The target surface covered by this nanobody combines the edge of a β-strand, a short loop and a largely hydrophobic patch formed by helices. It belongs to TFB5, a subunit of the general transcription and DNA repair factor IIH, from Streptophyta.

Target: MVNALKGILIECDIPMKQFIVSINDQLPNAQKFIIYDLDDTHLFVQPHVADMLQNKVKDFLDKITYEKPA

Starting nanobody: QVQLQESGGGTVQPGGSLKLSCSAAPERMVIIINMGWFRQAPGQEREFVAGINTFLGTAYYADSVKGRFTISRDNAMNAVYLQMNSVKAEDTAVYYCAASLRYRRLTSPEDVSYWGQGTQVTVSS

The two are predicted to dock like this:
Amino acid sequence: MVNALKGILIECDIPMKQFIVSINDQLPNAQKFIIYDLDDTHLFVQPHVADMLQNKVKDFLDKITYEKPA
Amino acid sequence: QVQLQESGGGTVQPGGSLKLSCSAAPERMVIIINMGWFRQAPGQEREFVAGINTFLGTAYYADSVKGRFTISRDNAMNAVYLQMNSVKAEDTAVYYCAASLRYRRLTSPEDVSYWGQGTQVTVSS
């Protein structure tokens, strides 16, 4: 068995990926959660951050609600 | 990949009710921002019916179904529902579940990231 199966593949839109990457970039190196930045719409991340990311996505969407998104 | 599976289609009399369901079964975490329903009658283009923001819970409708159809999402589920009340002959169509990764409202086929296979709704006396 290869150790590379310890993460979660995330698929999302380009602006959402940029948001997730920005969260990761603001963290200290020991707390960064992106394992692979695969392409414009895919990330491979540590599995323990799934709930945190869901909450951050909700907060982001609340801030850019109906009349604000492009 | 997201697999969308519709159910609940069938035949219903005018004025009747029908509830459609759509479940999503992704292999991985896919951040689906909007889900909804489109429909296509024979010889017509797919048209928007109803949509919902899966994080905020905001529902939105085509004018032709407002007050008659209700879209909802189960809090714990990968599912959305379309409650169709007071159905009319013009509601006859194949209904497609749709999912979008975009945060703008899912009102155009061009915004759809994943389509279901469709379920037939027939309104006949």

All structures and outcomes here are computed by structure prediction, not measured. Numbering runs sequentially along each chain, without an antibody scheme. Replacements are always in the nanobody, and the residues they touch are the target's. Each design is built on and compared with the template, the best design so far.

## Design 1

Q: Arg102 in CDR3 grazes the target's Asp13, and Tyr114 hydrogen-bonds to Glu11. What does p.Arg102Asn + p.Tyr114Lys do?

A: Predicted affinity decreases. Asn102 still grazes Asp13, but Lys114 finds no steady partner despite its positive charge. The lost hydrogen bond may be responsible, though neither replacement is isolated.

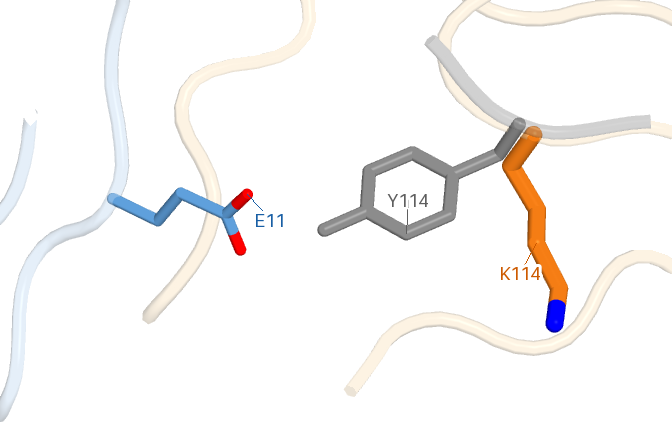
p.Tyr114Lys near Glu11, with the old side chain gray, the new one orange and target residues blue. Only one of the repeated predictions is pictured each time, with dashes for its possible hydrogen bonds; the discussion ignores those that don't recur across predictions.

## Design 2

Q: Tyr103 in CDR3 rests against Pro15 and Ile64. How does p.Tyr103Gln fare?

A: It scores level with the template, which stays. Gln103 touches Leu61 instead, and the nanobody's Leu101 loses Asp13. The aromatic ring seems dispensable.

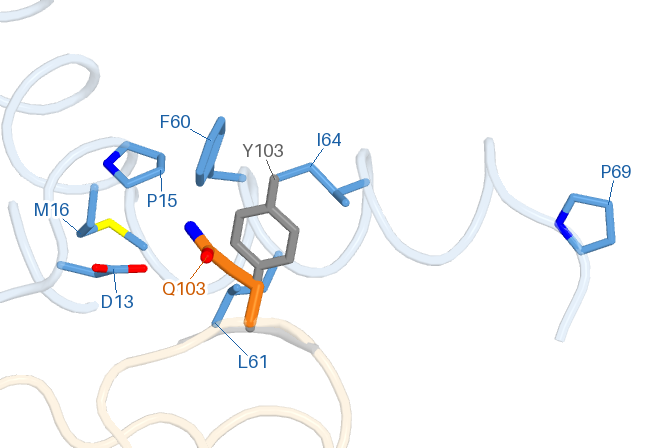
p.Tyr103Gln with Pro15, Leu61 and Ile64.

## Design 3

Q: Phe55 in CDR2 lies along the helix at Gln54, Val57, Lys58 and Leu61, while Leu101 in CDR3 covers Glu11, Cys12 and Asp13. What follows from p.Phe55Tyr + p.Leu101Ala?

A: The design scores far below the template and cannot be placed reliably on the target. Shortening Leu101 could remove important packing, but the two effects cannot be separated.

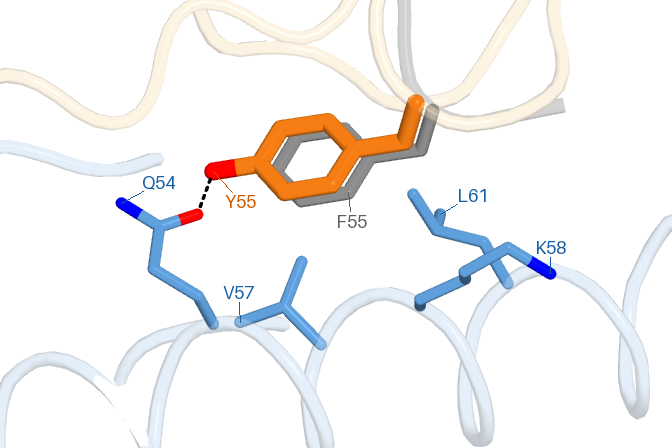
p.Phe55Tyr with Gln54, Val57, Lys58 and Leu61.

## Design 4

Q: Ile31 in CDR1 nestles among Ile10, Cys12, Met16 and Val57, and its backbone bonds to that of Glu11. What about p.Ile31Ala?

A: It is expected to hurt greatly, and no trustworthy binding arrangement emerges. A methyl group probably cannot fill this hydrophobic pocket.

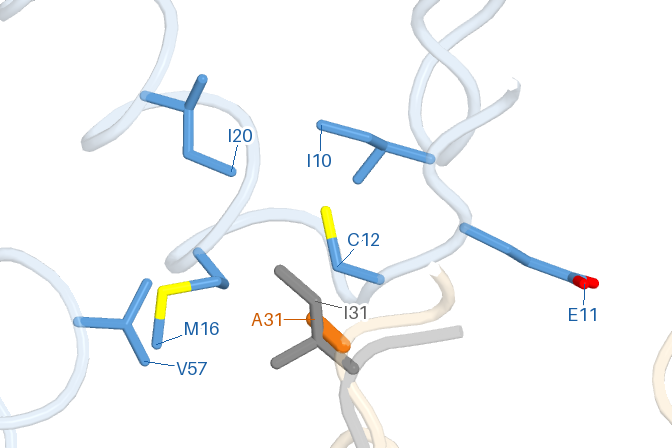
p.Ile31Ala among Ile10, Cys12, Met16 and Val57.

## Design 5

Q: Arg102 only brushes Asp13. What is the effect of p.Arg102Gln?

A: Predicted affinity is essentially unchanged, and the template stays. Gln102 brushes Asp13 too, while the nanobody's Leu101 loses that contact. The positive charge apparently adds little.

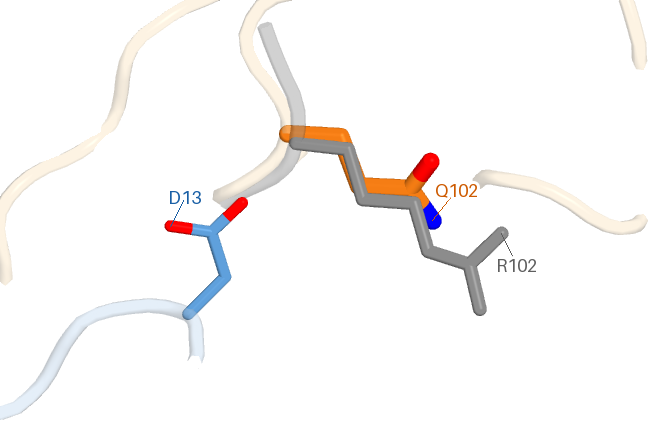
p.Arg102Gln beside Asp13.

## Design 6

Q: Arg28 in CDR1 leans on Leu9 and forms a salt bridge with Glu11. How does p.Arg28Tyr compare?

A: It scores above the template and takes its place. Tyr28 lies against both Leu9 and Glu11 and hydrogen-bonds to the latter. A flat ring with a polar tip may suit this mixed surface better than a flexible, charged chain.

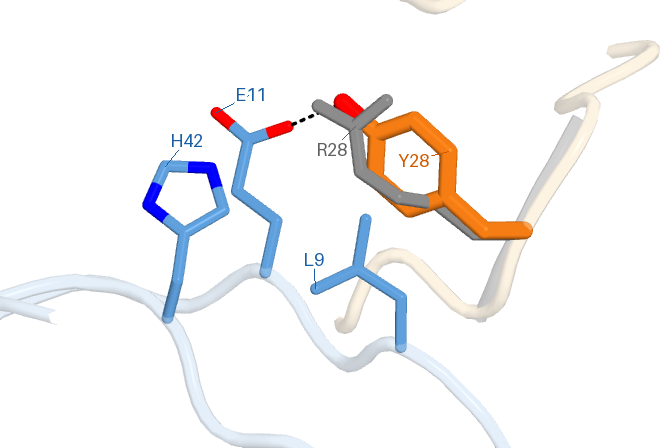
p.Arg28Tyr with Leu9, Glu11 and His42.

## Design 7

Q: Leu101 now touches Glu11 and Cys12. What happens with p.Leu101Phe?

A: Predicted affinity decreases sharply. Phe101 touches the same pair, and the nanobody's Met29 gains Ile8. These contacts do not explain the drop, although the rigid ring may fit poorly.

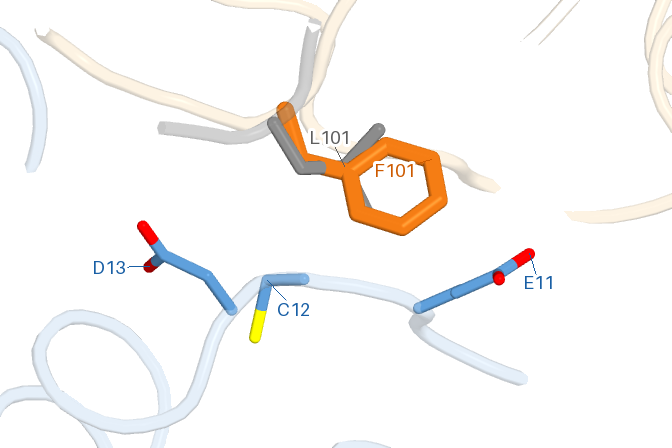
p.Leu101Phe beside Glu11, Cys12 and Asp13.

## Design 8

Q: Tyr28 engages Leu9 and Glu11. Met29 in CDR1 pairs its backbone with both and contacts Ile10 and Gln54. What does p.Tyr28Arg + p.Met29Val do?

A: Together they are expected to hurt greatly. Arg28 regains its salt bridge, and Val29 keeps the backbone bonds and Ile10 but trades Gln54 for Ile8. The reversal undoes the previous gain, and the size of the drop suggests valine adds a cost.

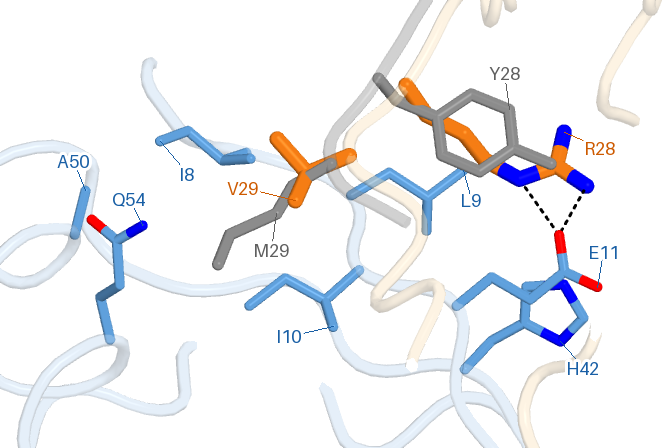
p.Tyr28Arg + p.Met29Val with Ile8, Leu9, Ile10, Glu11 and Gln54.

## Design 9

Q: Tyr114 in CDR3 hydrogen-bonds to Glu11. How does p.Tyr114Asn fare?

A: It scores below the template. Asn114, like the earlier lysine, makes no lasting target contact. Tyrosine's long, rigid frame probably holds its hydroxyl within reach of Glu11.

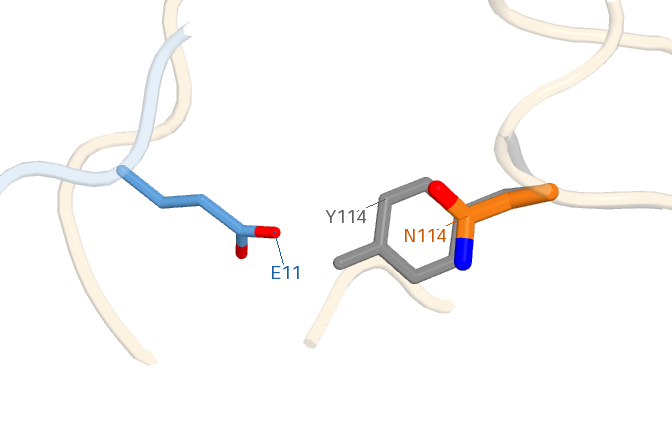
p.Tyr114Asn near Glu11.

## Design 10

Q: Tyr28 covers Leu9 and Glu11 and hydrogen-bonds to Glu11. What follows from p.Tyr28Ile?

A: Predicted affinity decreases. Ile28 keeps only Leu9, though the nanobody's Met29 picks up Ile8. A purely hydrocarbon side chain cannot bond to the carboxylate, which likely matters.

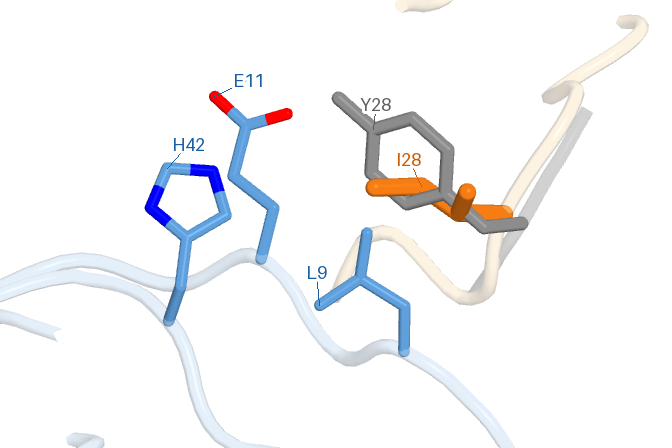
p.Tyr28Ile with Leu9, Glu11 and His42.

## Design 11

Q: With Tyr28 again on Leu9 and Glu11, what about p.Tyr28Leu?

A: This design scores far below the template, and its position on the target is uncertain. Leucine also lacks a polar tip, but why it fares worse than isoleucine is unclear.

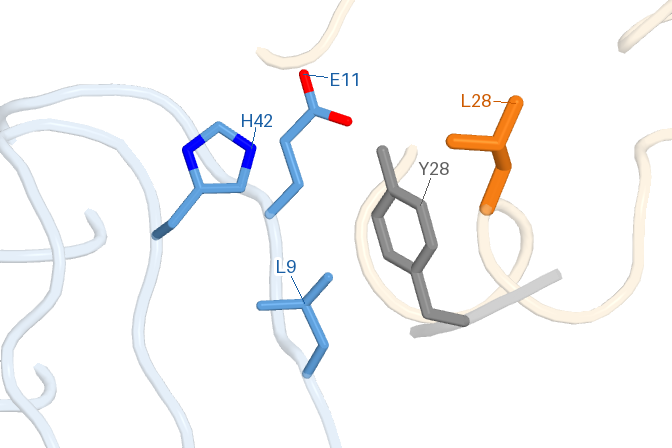
p.Tyr28Leu laid onto the template's pose, with Leu9, Glu11 and His42.

## Design 12

Q: Met29 pairs with the target strand and reaches Ile10 and Gln54. What is the effect of p.Met29Arg?

A: It is expected to hurt badly. Arg29 retains the backbone bonds and Ile10 but loses Gln54, and the nanobody's Ile31 loses Met16. A bulky charged group probably sits poorly here and disturbs the neighbouring packing.

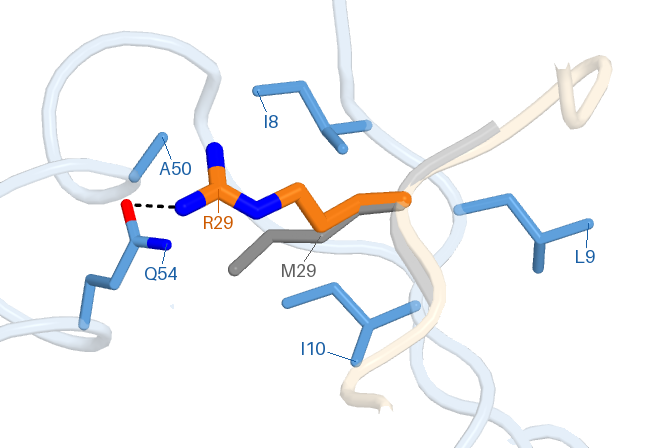
p.Met29Arg with Leu9, Ile10 and Gln54.

## Design 13

Q: In this template, Tyr103 touches Ile64. How does p.Tyr103Leu compare?

A: Predicted affinity increases, making this the new template. Leu103 contacts Phe60 instead. A compact nonpolar side chain may settle into this hydrophobic patch better than tyrosine or glutamine.

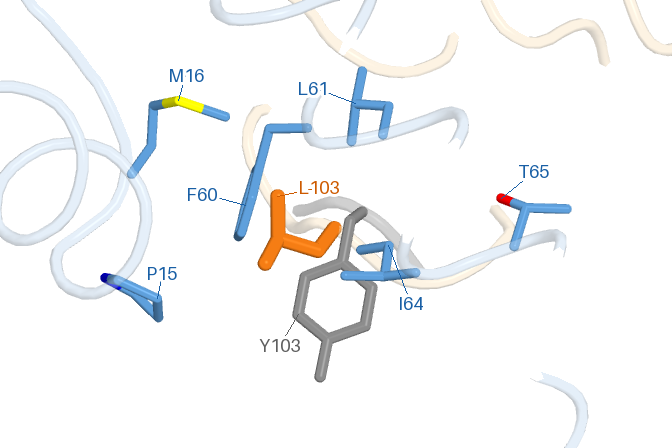
p.Tyr103Leu with Pro15, Phe60 and Ile64.

## Design 14

Q: Ile33 in CDR1 touches Leu61, and Phe55 spans Gln54, Val57, Lys58 and Leu61. What does p.Ile33Val + p.Phe55Tyr do?

A: The pair is expected to help, and both enter the template. Val33 keeps Leu61, Tyr55 keeps its packing and adds a hydrogen bond to Gln54, and the nanobody's Leu103 gains Pro15. The new bond is a plausible cause, though neither replacement is tested alone. Tyr55's presence here also points toward Ala101 as the problem in design 3.

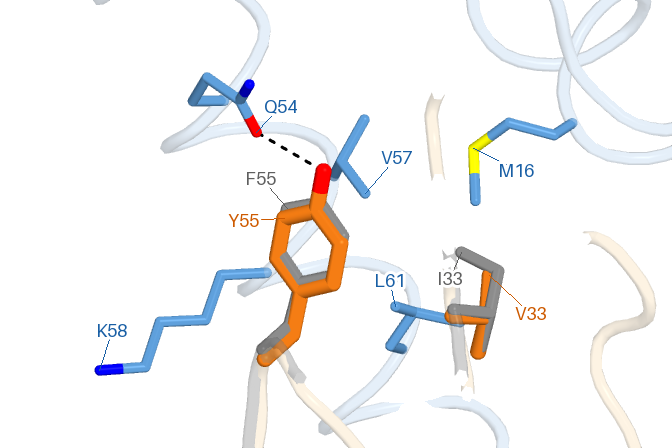
p.Ile33Val + p.Phe55Tyr with Gln54, Val57, Lys58 and Leu61.

## Design 15

Q: Met29 still contacts Ile10 and Gln54 alongside its backbone bonds. What happens with p.Met29Val alone?

A: It scores below the template. Val29 keeps the backbone bonds and Ile10 but misses Gln54, while the nanobody's Leu103 adds Met16 and Phe60. Methionine's long, uncharged chain seems to bridge strand and helix in a way neither valine nor arginine does.

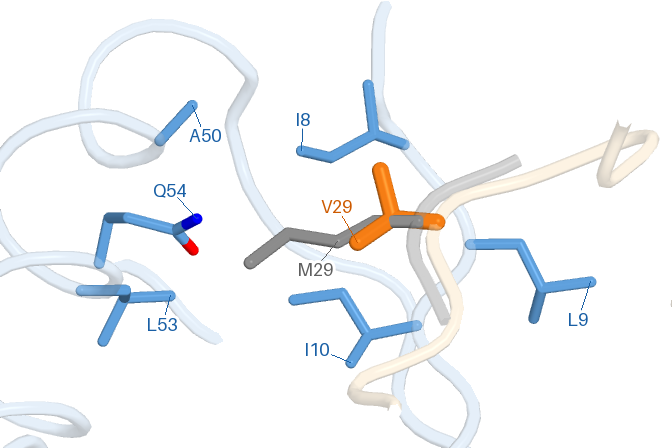
p.Met29Val with Leu9, Ile10 and Gln54.

## Design 16

Q: Met29 reaches Ile10 and Gln54, and Arg102 skims Asp13. How does p.Met29Val + p.Arg102Gly fare?

A: Predicted affinity decreases. Val29 touches Ile8 and Ile10 but again lacks Gln54, and Gly102 still skims Asp13. The outcome resembles that of valine alone, suggesting glycine changes little.

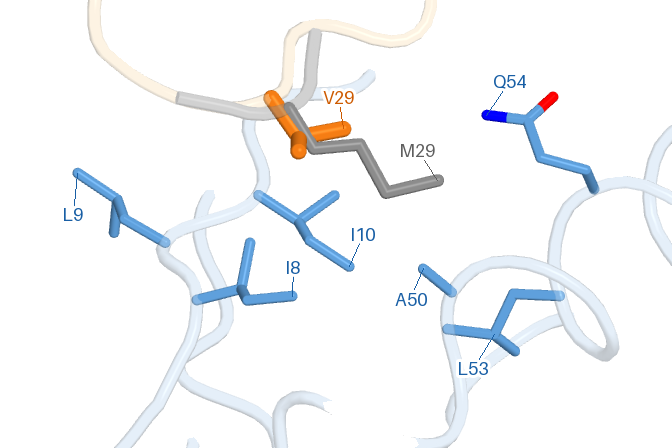
p.Met29Val with Ile8, Ile10 and Gln54.

## Design 17

Q: Val33 touches Leu61, and Leu103 sits against Pro15 and Ile64. What follows from p.Val33Leu + p.Leu103Phe?

A: The design scores far below the template. Leu33 shifts from Leu61 to Met16, while Phe103 spreads across Pro15, Met16, Phe60, Leu61 and Ile64. Despite the extra contacts, two larger side chains may crowd this patch, and neither can be singled out.

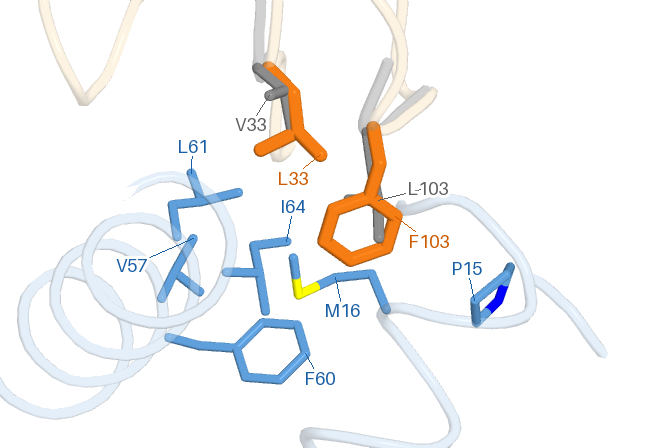
p.Val33Leu + p.Leu103Phe with Pro15, Met16, Phe60, Leu61 and Ile64.

## What the predictions favor

The best is design 14, carrying p.Arg28Tyr + p.Ile33Val + p.Phe55Tyr + p.Tyr103Leu. It scores far above the starting nanobody, with a confidently predicted interface.

Its sequence: QVQLQESGGGTVQPGGSLKLSCSAAPEYMVIIVNMGWFRQAPGQEREFVAGINTYLGTAYYADSVKGRFTISRDNAMNAVYLQMNSVKAEDTAVYYCAASLRLRRLTSPEDVSYWGQGTQVTVSS

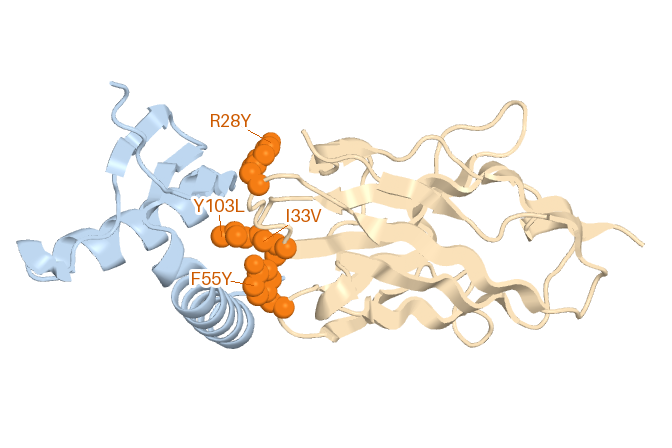
The final complex, with the target pale blue, the nanobody pale orange and the replaced side chains as orange spheres.

Along the target strand, the predictions favor backbone pairing by the nanobody's Met29 and Ile31, with methionine reaching toward the helix and isoleucine filling the hydrophobic pocket. The target's Glu11 is best served by tyrosines at nanobody positions 28 and 114, with Leu101 packed alongside.

On the target's helices, the favored combination is the nanobody's Tyr55 bonding to Gln54, its Val33 and unvaried Leu56 against Leu61, and its compact Leu103 by Pro15 and Ile64. Nanobody position 102 appears tolerant.

In the nanobody, the predictions argue against isoleucine or leucine at 28, valine or arginine at 29, alanine at 31, phenylalanine and probably alanine at 101, losing the tyrosine at 114, and enlarging 33 and 103 together.